An isoleucine on a strand of the target, a bacterial diamine N-acetyltransferase, offers a binder both a backbone for hydrogen bonding and a greasy side chain to lean against.

Target sequence: MNVIFESENIVYVRPSFDLVLDYLEMVNDIDNVARFIGERSEPLTEQQEIDYIKDKMDNNATMFSMLEKGTNKFIGNIEFFNRVFEEAEWGIVITTSMQNKGYGTEALKRSVEYGFNELGLNRIYLGVYVNNPRAIHVYENCGFKEYERDDVDVFMEITKGE

Starting design, an 82-residue minibinder: MIVRTRTIYLRVYDADGEEHKVRVERELDPYNYPQELTAYDEDDNPLTVDREGSTVTITVDLDDEVIEITLSMGREVEYSVL

The predicted pose of the binder on its target:
């Protein structure tokens, strides 16, 4: 298990085929997860998830699986993606049973620090559905600011040293 | 089959450090794989998009320089589930 970094209650590891069933359970929860990550209408198969993880590994994606310290229970995934220059998009998905335990806020704060200090980023941005006010509130409380919006998404960012 | 379009706003910087915004629109199938990608500059002029497998190259052609953006575009997942 390759621990890349950690926060108070979380270890961050590279994606692993050992976690494929955990990924599937997370992303196929239509009511609590899938409707917030693209509103996907079809459940993914195990092979589709294997292929997706293999692609992430083959491309050295800046993607990390989060495990709870002490128990090694799967929490969710984070990713920095669409990196151009020193700017990158960020996202997080927490599996249903681990939501609303403070892990999202912890992971967000640690990811900002990691992105600025370890990845050399000077800007981290994201899109979030307008119908996800809980996530918007978490981002605002961590220093993210809206810079664009449309009928579907709010686009938010945080800049280093501002 | 296209079920939705998603937008990404990118910033590119020329040799003088001037910011240029690029809007990328992706048309996604039911499994969130991009089937069509288009890109536009700040004046809504279309930009050249070349796709080879999951690798997408967008060309930003400025008066005195050309900037190429390369992205890996497999299954799209926009994360915000806390």
């Amino acid at each position: 298990m390759n621990v890349i970094f950690e926060s108070e209650n979380i270890v961050y590891v590279r994606p692993s085929f050992d976690l494929v069933l955990d990924y599937l359970e997370m992303v196929n929860d239509i009511d609590n997860v899938a409707r917030f990550i693209g509103e996907r209408s079809e459940p993914l198969t195990e092979q589709q998830e294997i292929d997706y993880i293999k692609d992430k590994m083959d491309n050295n994606a800046t993607m990390f699986s989060m495990l709870e310290k002490g128990t090694n229970k799967f929490i969710g995934n984070i990713e920095f993606f669409n990196r151009v220059f020193e700017e990158a998009e960020w996202g997080i998905v927490i599996t249903t049973s681990m939501q609303n335990k403070g892990y999202g806020t912890e992971a967000l704060k640690r990811s900002v620090e990691y992105g600025f200090n370890e990845l050399g980023l000077n800007r981290i941005y994201l899109g979030v559905y307008v119908n996800n006010p809980r996530a918007i509130h978490v981002y605002e409380n961590c220093g993210f600011k809206e810079y664009e919006r449309d009928d579907v998404d709010v686009f938010m960012e945080i800049t280093k040293g501002e | 089959m296209i079920v939705r379009t998603r937008t990404i706003y990118l910033r590119v910087y020329d040799a003088d450090g001037e910011e240029h915004k690029v809007r990328v629109e992706r048309e996604l199938d039911p499994y969130n794989y991009p089937q069509e990608l288009t890109a536009y500059d700040e004046d809504d002029n279309p930009l050249t998009v070349d796709r080879e497998g999951s690798t997408v190259t967008i060309t930003v052609d400025l008066d005195d320089e050309v900037i190429e953006i390369t992205l890996s575009m497999g299954r799209e997942v926009e994360y915000s589930v806390l």

That isoleucine is target Ile92, and it meets the binder's C-terminal tail. Every structure and every effect on binding here comes from computation, not from an experiment. Each candidate makes one or more swaps in the incumbent, the best binder design so far, and is compared with it.

## Candidate 1: Y9R/Y79G

Is the Y9R/Y79G variant affinity-enhancing, affinity-reducing or neutral?

Prediction: Strongly affinity-reducing. On the binder's first strand, Tyr9 rests against target Glu148 and Phe155; arginine forms a salt bridge with the glutamate but leaves the ring. In the tail, Gly79 trades tyrosine's contact with target Ile37 for a backbone hydrogen bond to Ile92. This pair cannot show which swap is responsible, and the starting design stays.

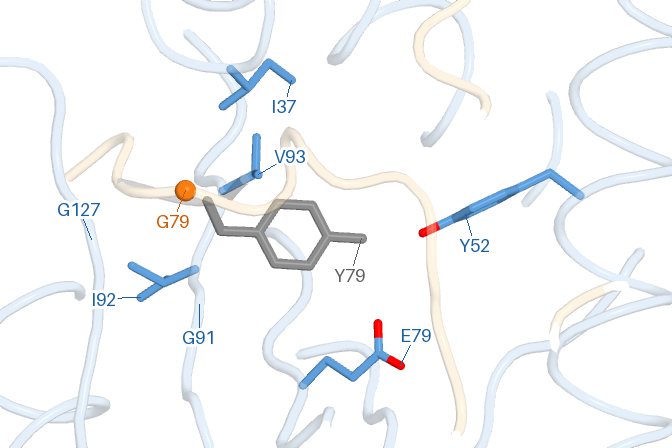
Y79G near target Ile37 and Ile92, with the old side chain gray, the new residue orange and target residues blue. Each close-up shows one of several predicted models, with close polar atoms joined by dashes; the text follows the consensus of the predictions, so the two can differ.

## Candidate 2: Y9R

What change in affinity results from Y9R alone?

Prediction: Affinity falls sharply. Arg9 keeps contact with target Glu148 and Phe155 and adds salt bridges to Glu148 and Asp150, while binder Leu10 and Ile69 lose touch with target Val84. Complementary charge seems a poor substitute for tyrosine's flat ring here.

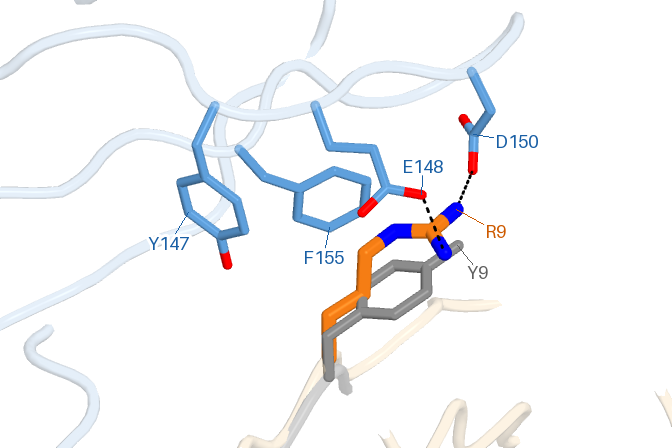
Y9R beside target Glu148, Asp150 and Phe155.

## Candidate 3: N32G/E78V

If N32G/E78V is made, does binding suffer?

Prediction: No, binding improves. In a binder loop, Asn32 hydrogen-bonds to the backbone of target Ile37, whereas glycine only grazes Arg40. In the tail, Glu78 sits near the like charge of target Glu89, whereas valine lightly brushes Ile37, Ile92 and Val93. Binder Pro30 also gains backbone hydrogen bonds to target Ser41 and Glu42. Less repulsion, a more pliable loop or both may explain the gain. This candidate becomes the incumbent.

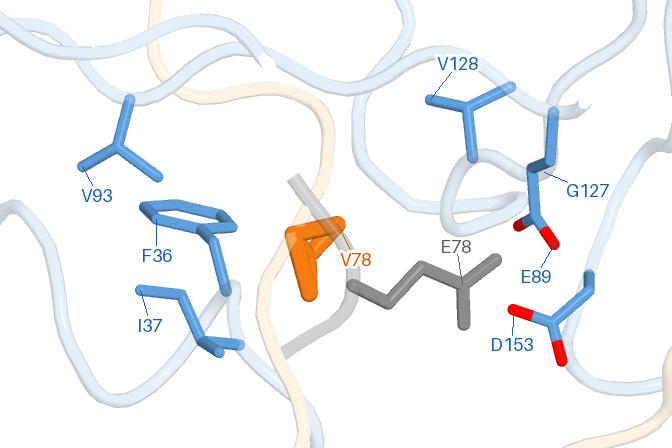
E78V among target Ile37, Glu89 and Val93.

## Candidate 4: V81F

How does V81F affect the thermodynamic favourability of binding?

Prediction: It goes down steeply. The tail's Val81 nestles against target Val33, Ile37 and Val93, its backbone hydrogen-bonded to Ile92 and Ile94. Phenylalanine gives these up and meets Phe36 and Gln99 instead. The ring is probably too bulky to let the tail lie along the target's strand.

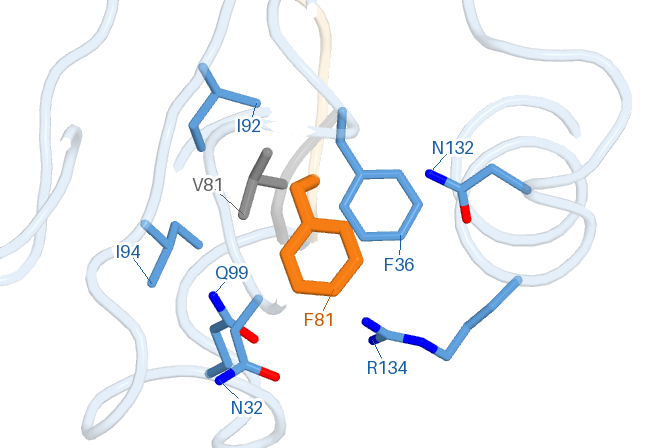
V81F with target Phe36, Ile92, Ile94 and Gln99.

## Candidate 5: Y13D

How does Y13D change binding?

Prediction: It erodes binding severely. Tyr13, on the binder's first strand, lies against target Phe85 and Glu87 and hydrogen-bonds to the latter. Aspartate hardly reaches Phe85, and binder Val12 loses that contact too. A short acid likely suits neither an aromatic neighbour nor an acidic one.

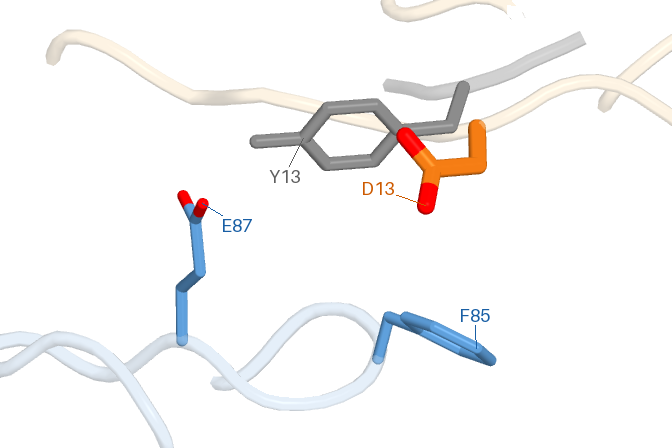
Y13D beside target Phe85 and Glu87.

## Candidate 6: Y33F

Does Y33F count as affinity-enhancing, affinity-reducing or neutral?

Prediction: Affinity-reducing. Binder loop residue Tyr33 skims target Leu44 and Gln48. Without the hydroxyl, the ring settles against Leu44, but binder Val77 and Tyr79 lose contact with target Tyr52 and Gly127, respectively. The cost may therefore be indirect.

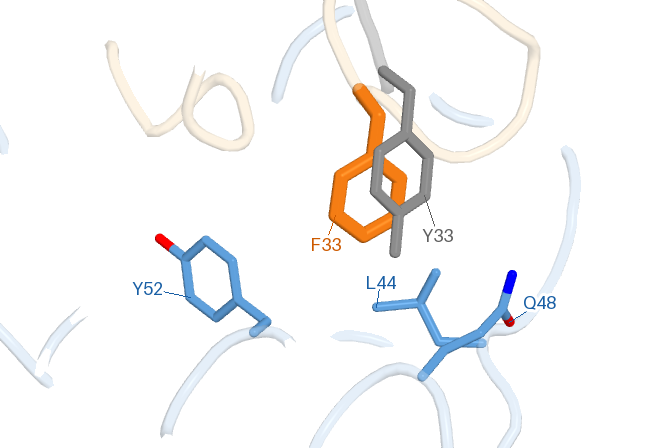
Y33F near target Leu44, Gln48 and Tyr52.

## Candidate 7: S54G

What happens to affinity with S54G?

Prediction: Affinity falls. Ser54, in a binder loop, makes only glancing contact with target Asp55 and Asn59, and glycine makes none that persists. Such faint contacts do not explain the loss.

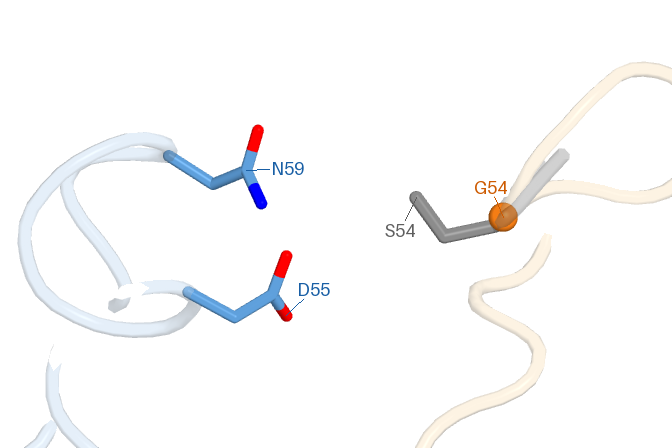
S54G opposite target Asp55 and Asn59.

## Candidate 8: V78I/L82I

Would binding suffer with V78I/L82I?

Prediction: No, it holds about steady. Where binder Val78 makes light contact, isoleucine fits against a target patch that includes Phe81, Gly91, Ile92 and Val93. At the tail's tip, Ile82 keeps leucine's contacts and adds target Tyr139. Extra contacts need not raise predicted affinity, and neither swap is kept.

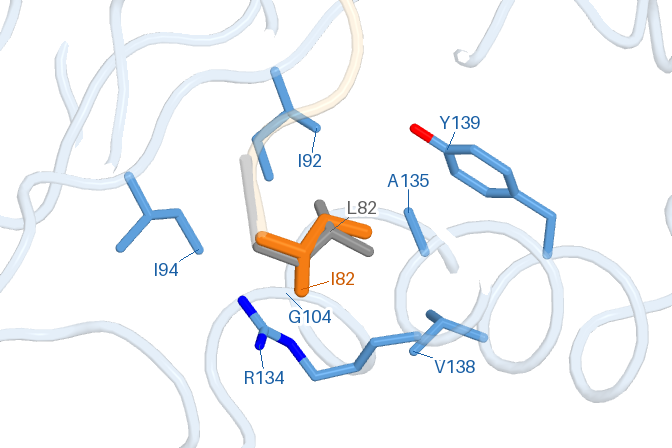
L82I among target Ile92, Ala135, Val138 and Tyr139.

## Candidate 9: L82N

What does L82N do to the thermodynamic favourability of binding?

Prediction: It goes down. Binder Leu82 occupies a pocket lined by target Ile92, Gly104, Ala135 and Val138. Asparagine makes only loose contacts nearby and loses the backbone hydrogen bond to target Arg134. A polar amide appears ill suited to this nonpolar hollow.

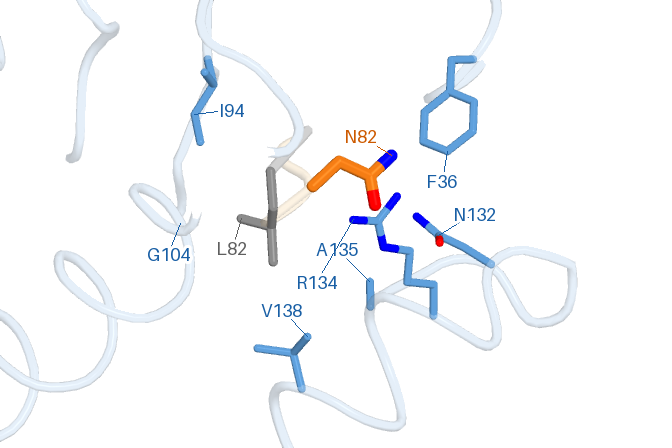
L82N with target Gly104, Arg134, Ala135 and Val138.

## Candidate 10: R4A/S80P

Briefly, how does R4A/S80P change binding?

Prediction: It erodes binding. On the binder's first strand, alanine removes Arg4's salt bridges to target Glu39 and Asp153 and its hydrogen bond to Tyr129. In the tail, proline removes Ser80's hydrogen bonds to target Asn132 and Tyr139. Either loss could matter.

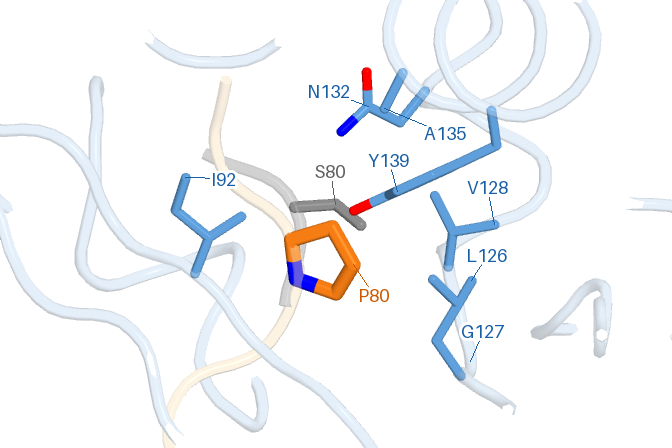
S80P near target Val128, Asn132 and Tyr139.

## Candidate 11: V77D

Is V77D affinity-enhancing, affinity-reducing or neutral?

Prediction: Affinity-enhancing. The tail's Val77 touches target Tyr52. Aspartate keeps that contact, adds target Val27 and forms a salt bridge with Arg40. The new charge pair seems to outweigh the like charges now close together: Asp77 with target Glu49, and binder Arg75 with target Arg40. V77D joins N32G/E78V in the incumbent.

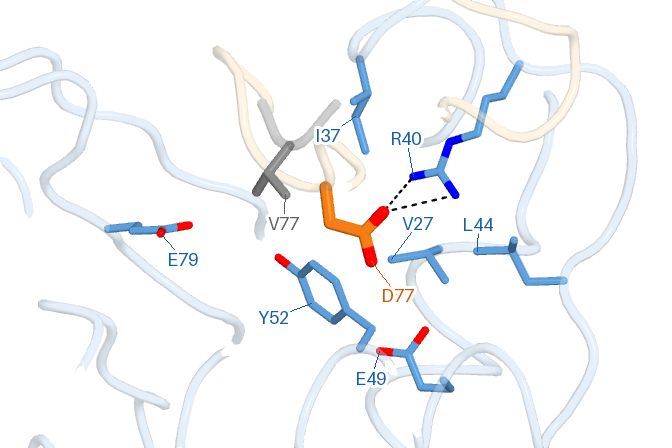
V77D among target Val27, Arg40, Glu49 and Tyr52.

## Candidate 12: S80P/L82I

How does affinity respond to S80P/L82I?

Prediction: Affinity falls sharply. In the tail, Pro80 lacks serine's hydrogen bonds to target Gly127, Asn132 and Tyr139, and Ile82 exchanges contact with target Ile92 for Tyr139. Between them, Val81 loses its backbone bond to target Ile92. Proline is the likelier cause, since L82I is tolerated alongside V78I in candidate 8.

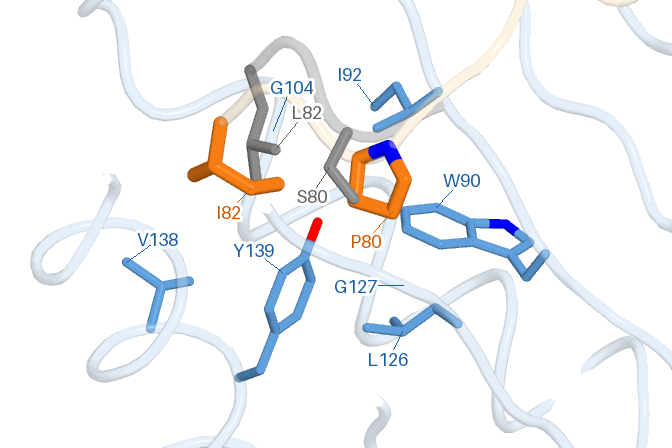
S80P/L82I with target Ile92, Gly127, Val138 and Tyr139.

## Candidate 13: Y9R

If Y9R is made in the present incumbent, does binding suffer?

Prediction: Yes, binding suffers. Like tyrosine, Arg9 touches target Glu148 and Phe155, and it adds a salt bridge to Asp150. Further along the binder's strand, Arg11 loses contact with target Glu87. The penalty is milder than in candidate 2, but again suggests a preference for the ring.

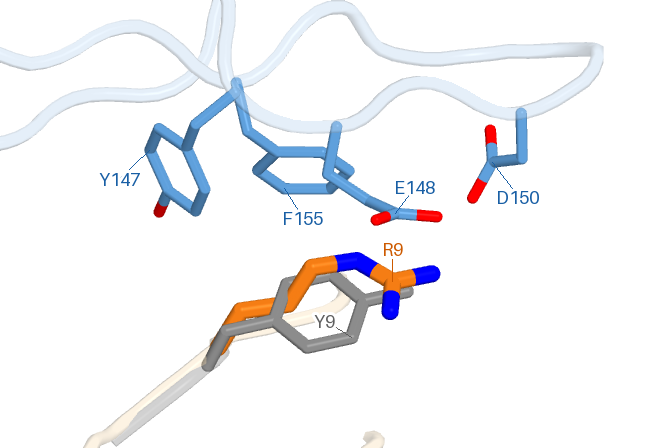
Y9R near target Tyr147, Glu148, Asp150 and Phe155.

## Candidate 14: S80P

How is the thermodynamic favourability of binding affected by S80P alone?

Prediction: It goes down steeply. Pro80 stays against target Val128 and Tyr139, with a backbone bond to the latter, but serine's hydrogen bonds are gone. Binder Val81 again loses its backbone bond to target Ile92. Proline has neither a hydroxyl nor a backbone NH, and its rigid ring may also distort the tail.

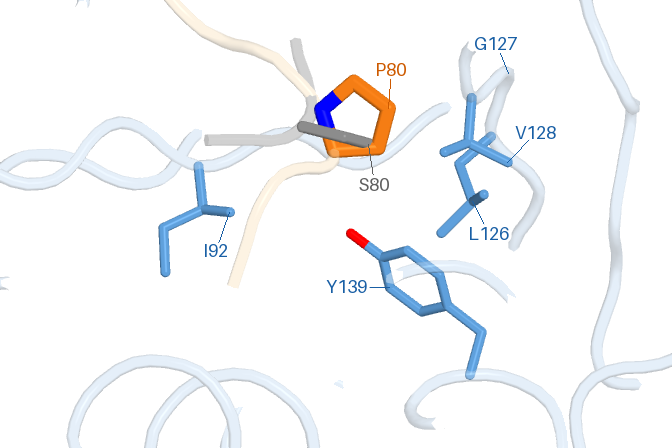
S80P beside target Ile92, Gly127, Val128 and Tyr139.

## Candidate 15: R11E/E76R

In short, what does R11E/E76R do to binding?

Prediction: It erodes binding severely. In the incumbent, first-strand Arg11 forms a salt bridge with target Glu157 and lies against Glu87 and Arg123, while loop residue Glu76 grazes target Ile37 and Arg40. The variant cannot be placed reliably on the target, so its contacts are unknown. Glutamate at position 11 might repel the nearby acids, but neither charge reversal can be singled out.

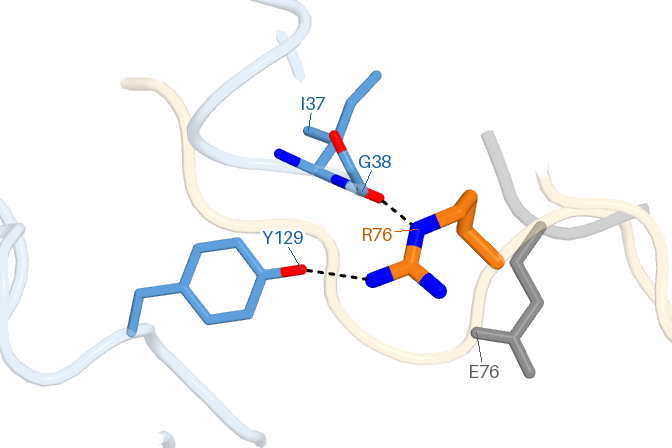
E76R with target Ile37, Gly38 and Tyr129.

## Candidate 16: Y9R/P30K

Which describes Y9R/P30K: affinity-enhancing, affinity-reducing or neutral?

Prediction: Strongly affinity-reducing. Arg9 pairs with target Glu148 but gives up tyrosine's contact with Phe155. In the binder's loop, Pro30 has backbone hydrogen bonds to target Ser41 and Glu42, whereas lysine finds no lasting partner. Y9R alone costs less in this incumbent, so P30K probably adds to the damage.

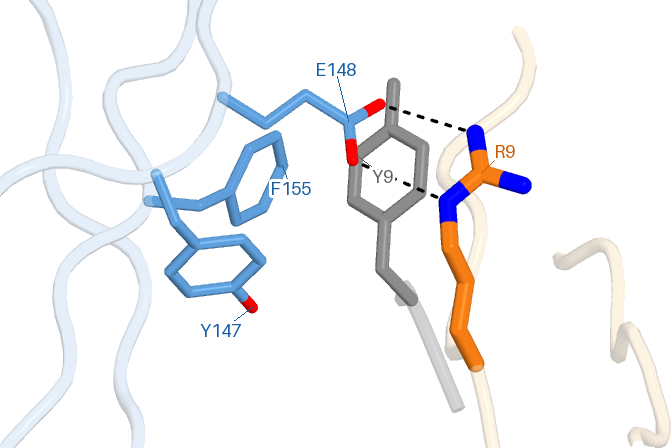
Y9R beside target Tyr147, Glu148 and Phe155.

## Candidate 17: R75Q

What change in affinity follows R75Q?

Prediction: Affinity falls sharply. Binder loop residue Arg75 stretches along target Leu44 and Tyr52, hydrogen-bonds to the backbone of Gln48 and forms a salt bridge with Glu49. Glutamine retains only Tyr52, and binder Arg4 also loses its hold on target Gly38 and Tyr129. Arginine's reach and charge both seem useful here.

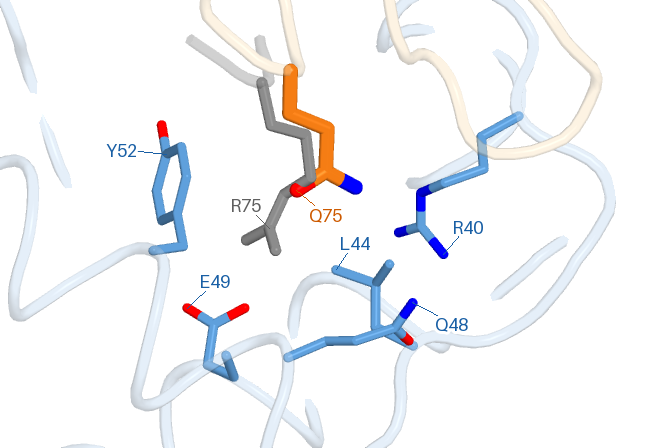
R75Q among target Leu44, Gln48, Glu49 and Tyr52.

## What the predictions favour

The best design is candidate 11, which carries N32G/V77D/E78V. It has a confidently modelled interface and is predicted to bind far better than the starting design.

Final sequence: MIVRTRTIYLRVYDADGEEHKVRVERELDPYGYPQELTAYDEDDNPLTVDREGSTVTITVDLDDEVIEITLSMGREDVYSVL

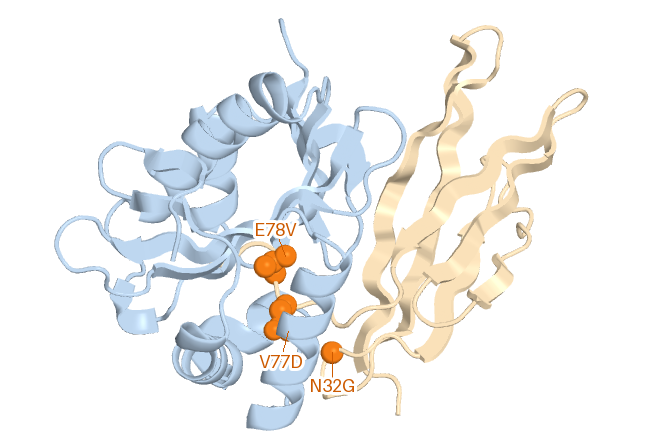
The final complex, with the target pale blue, the binder pale orange and the N32G/V77D/E78V swaps as orange spheres.

The predictions favour a tail whose backbone pairs with target Ile92 and Ile94. Within that tail, they prefer a hydrogen-bonding serine at 80, a compact valine at 81 and an aliphatic residue such as leucine at 82. Just upstream, they favour arginine at 75 facing target Glu49, and aspartate at 77 facing target Arg40. A nonpolar residue at binder position 78 and glycine at 32 are favoured together, though their separate contributions are unknown.

Elsewhere on the binder, the predictions favour tyrosines at 9 and 13, against target Phe155 and Phe85, and keeping Tyr33 and Ser54, for less clear reasons. Arg4, Arg11 and Pro30 also look worth keeping, though the evidence comes only from paired swaps. The choices to avoid, by these predictions, are arginine at 9, aspartate at 13, glutamine at 75, proline at 80, a bulky ring at 81 and a polar amide at 82.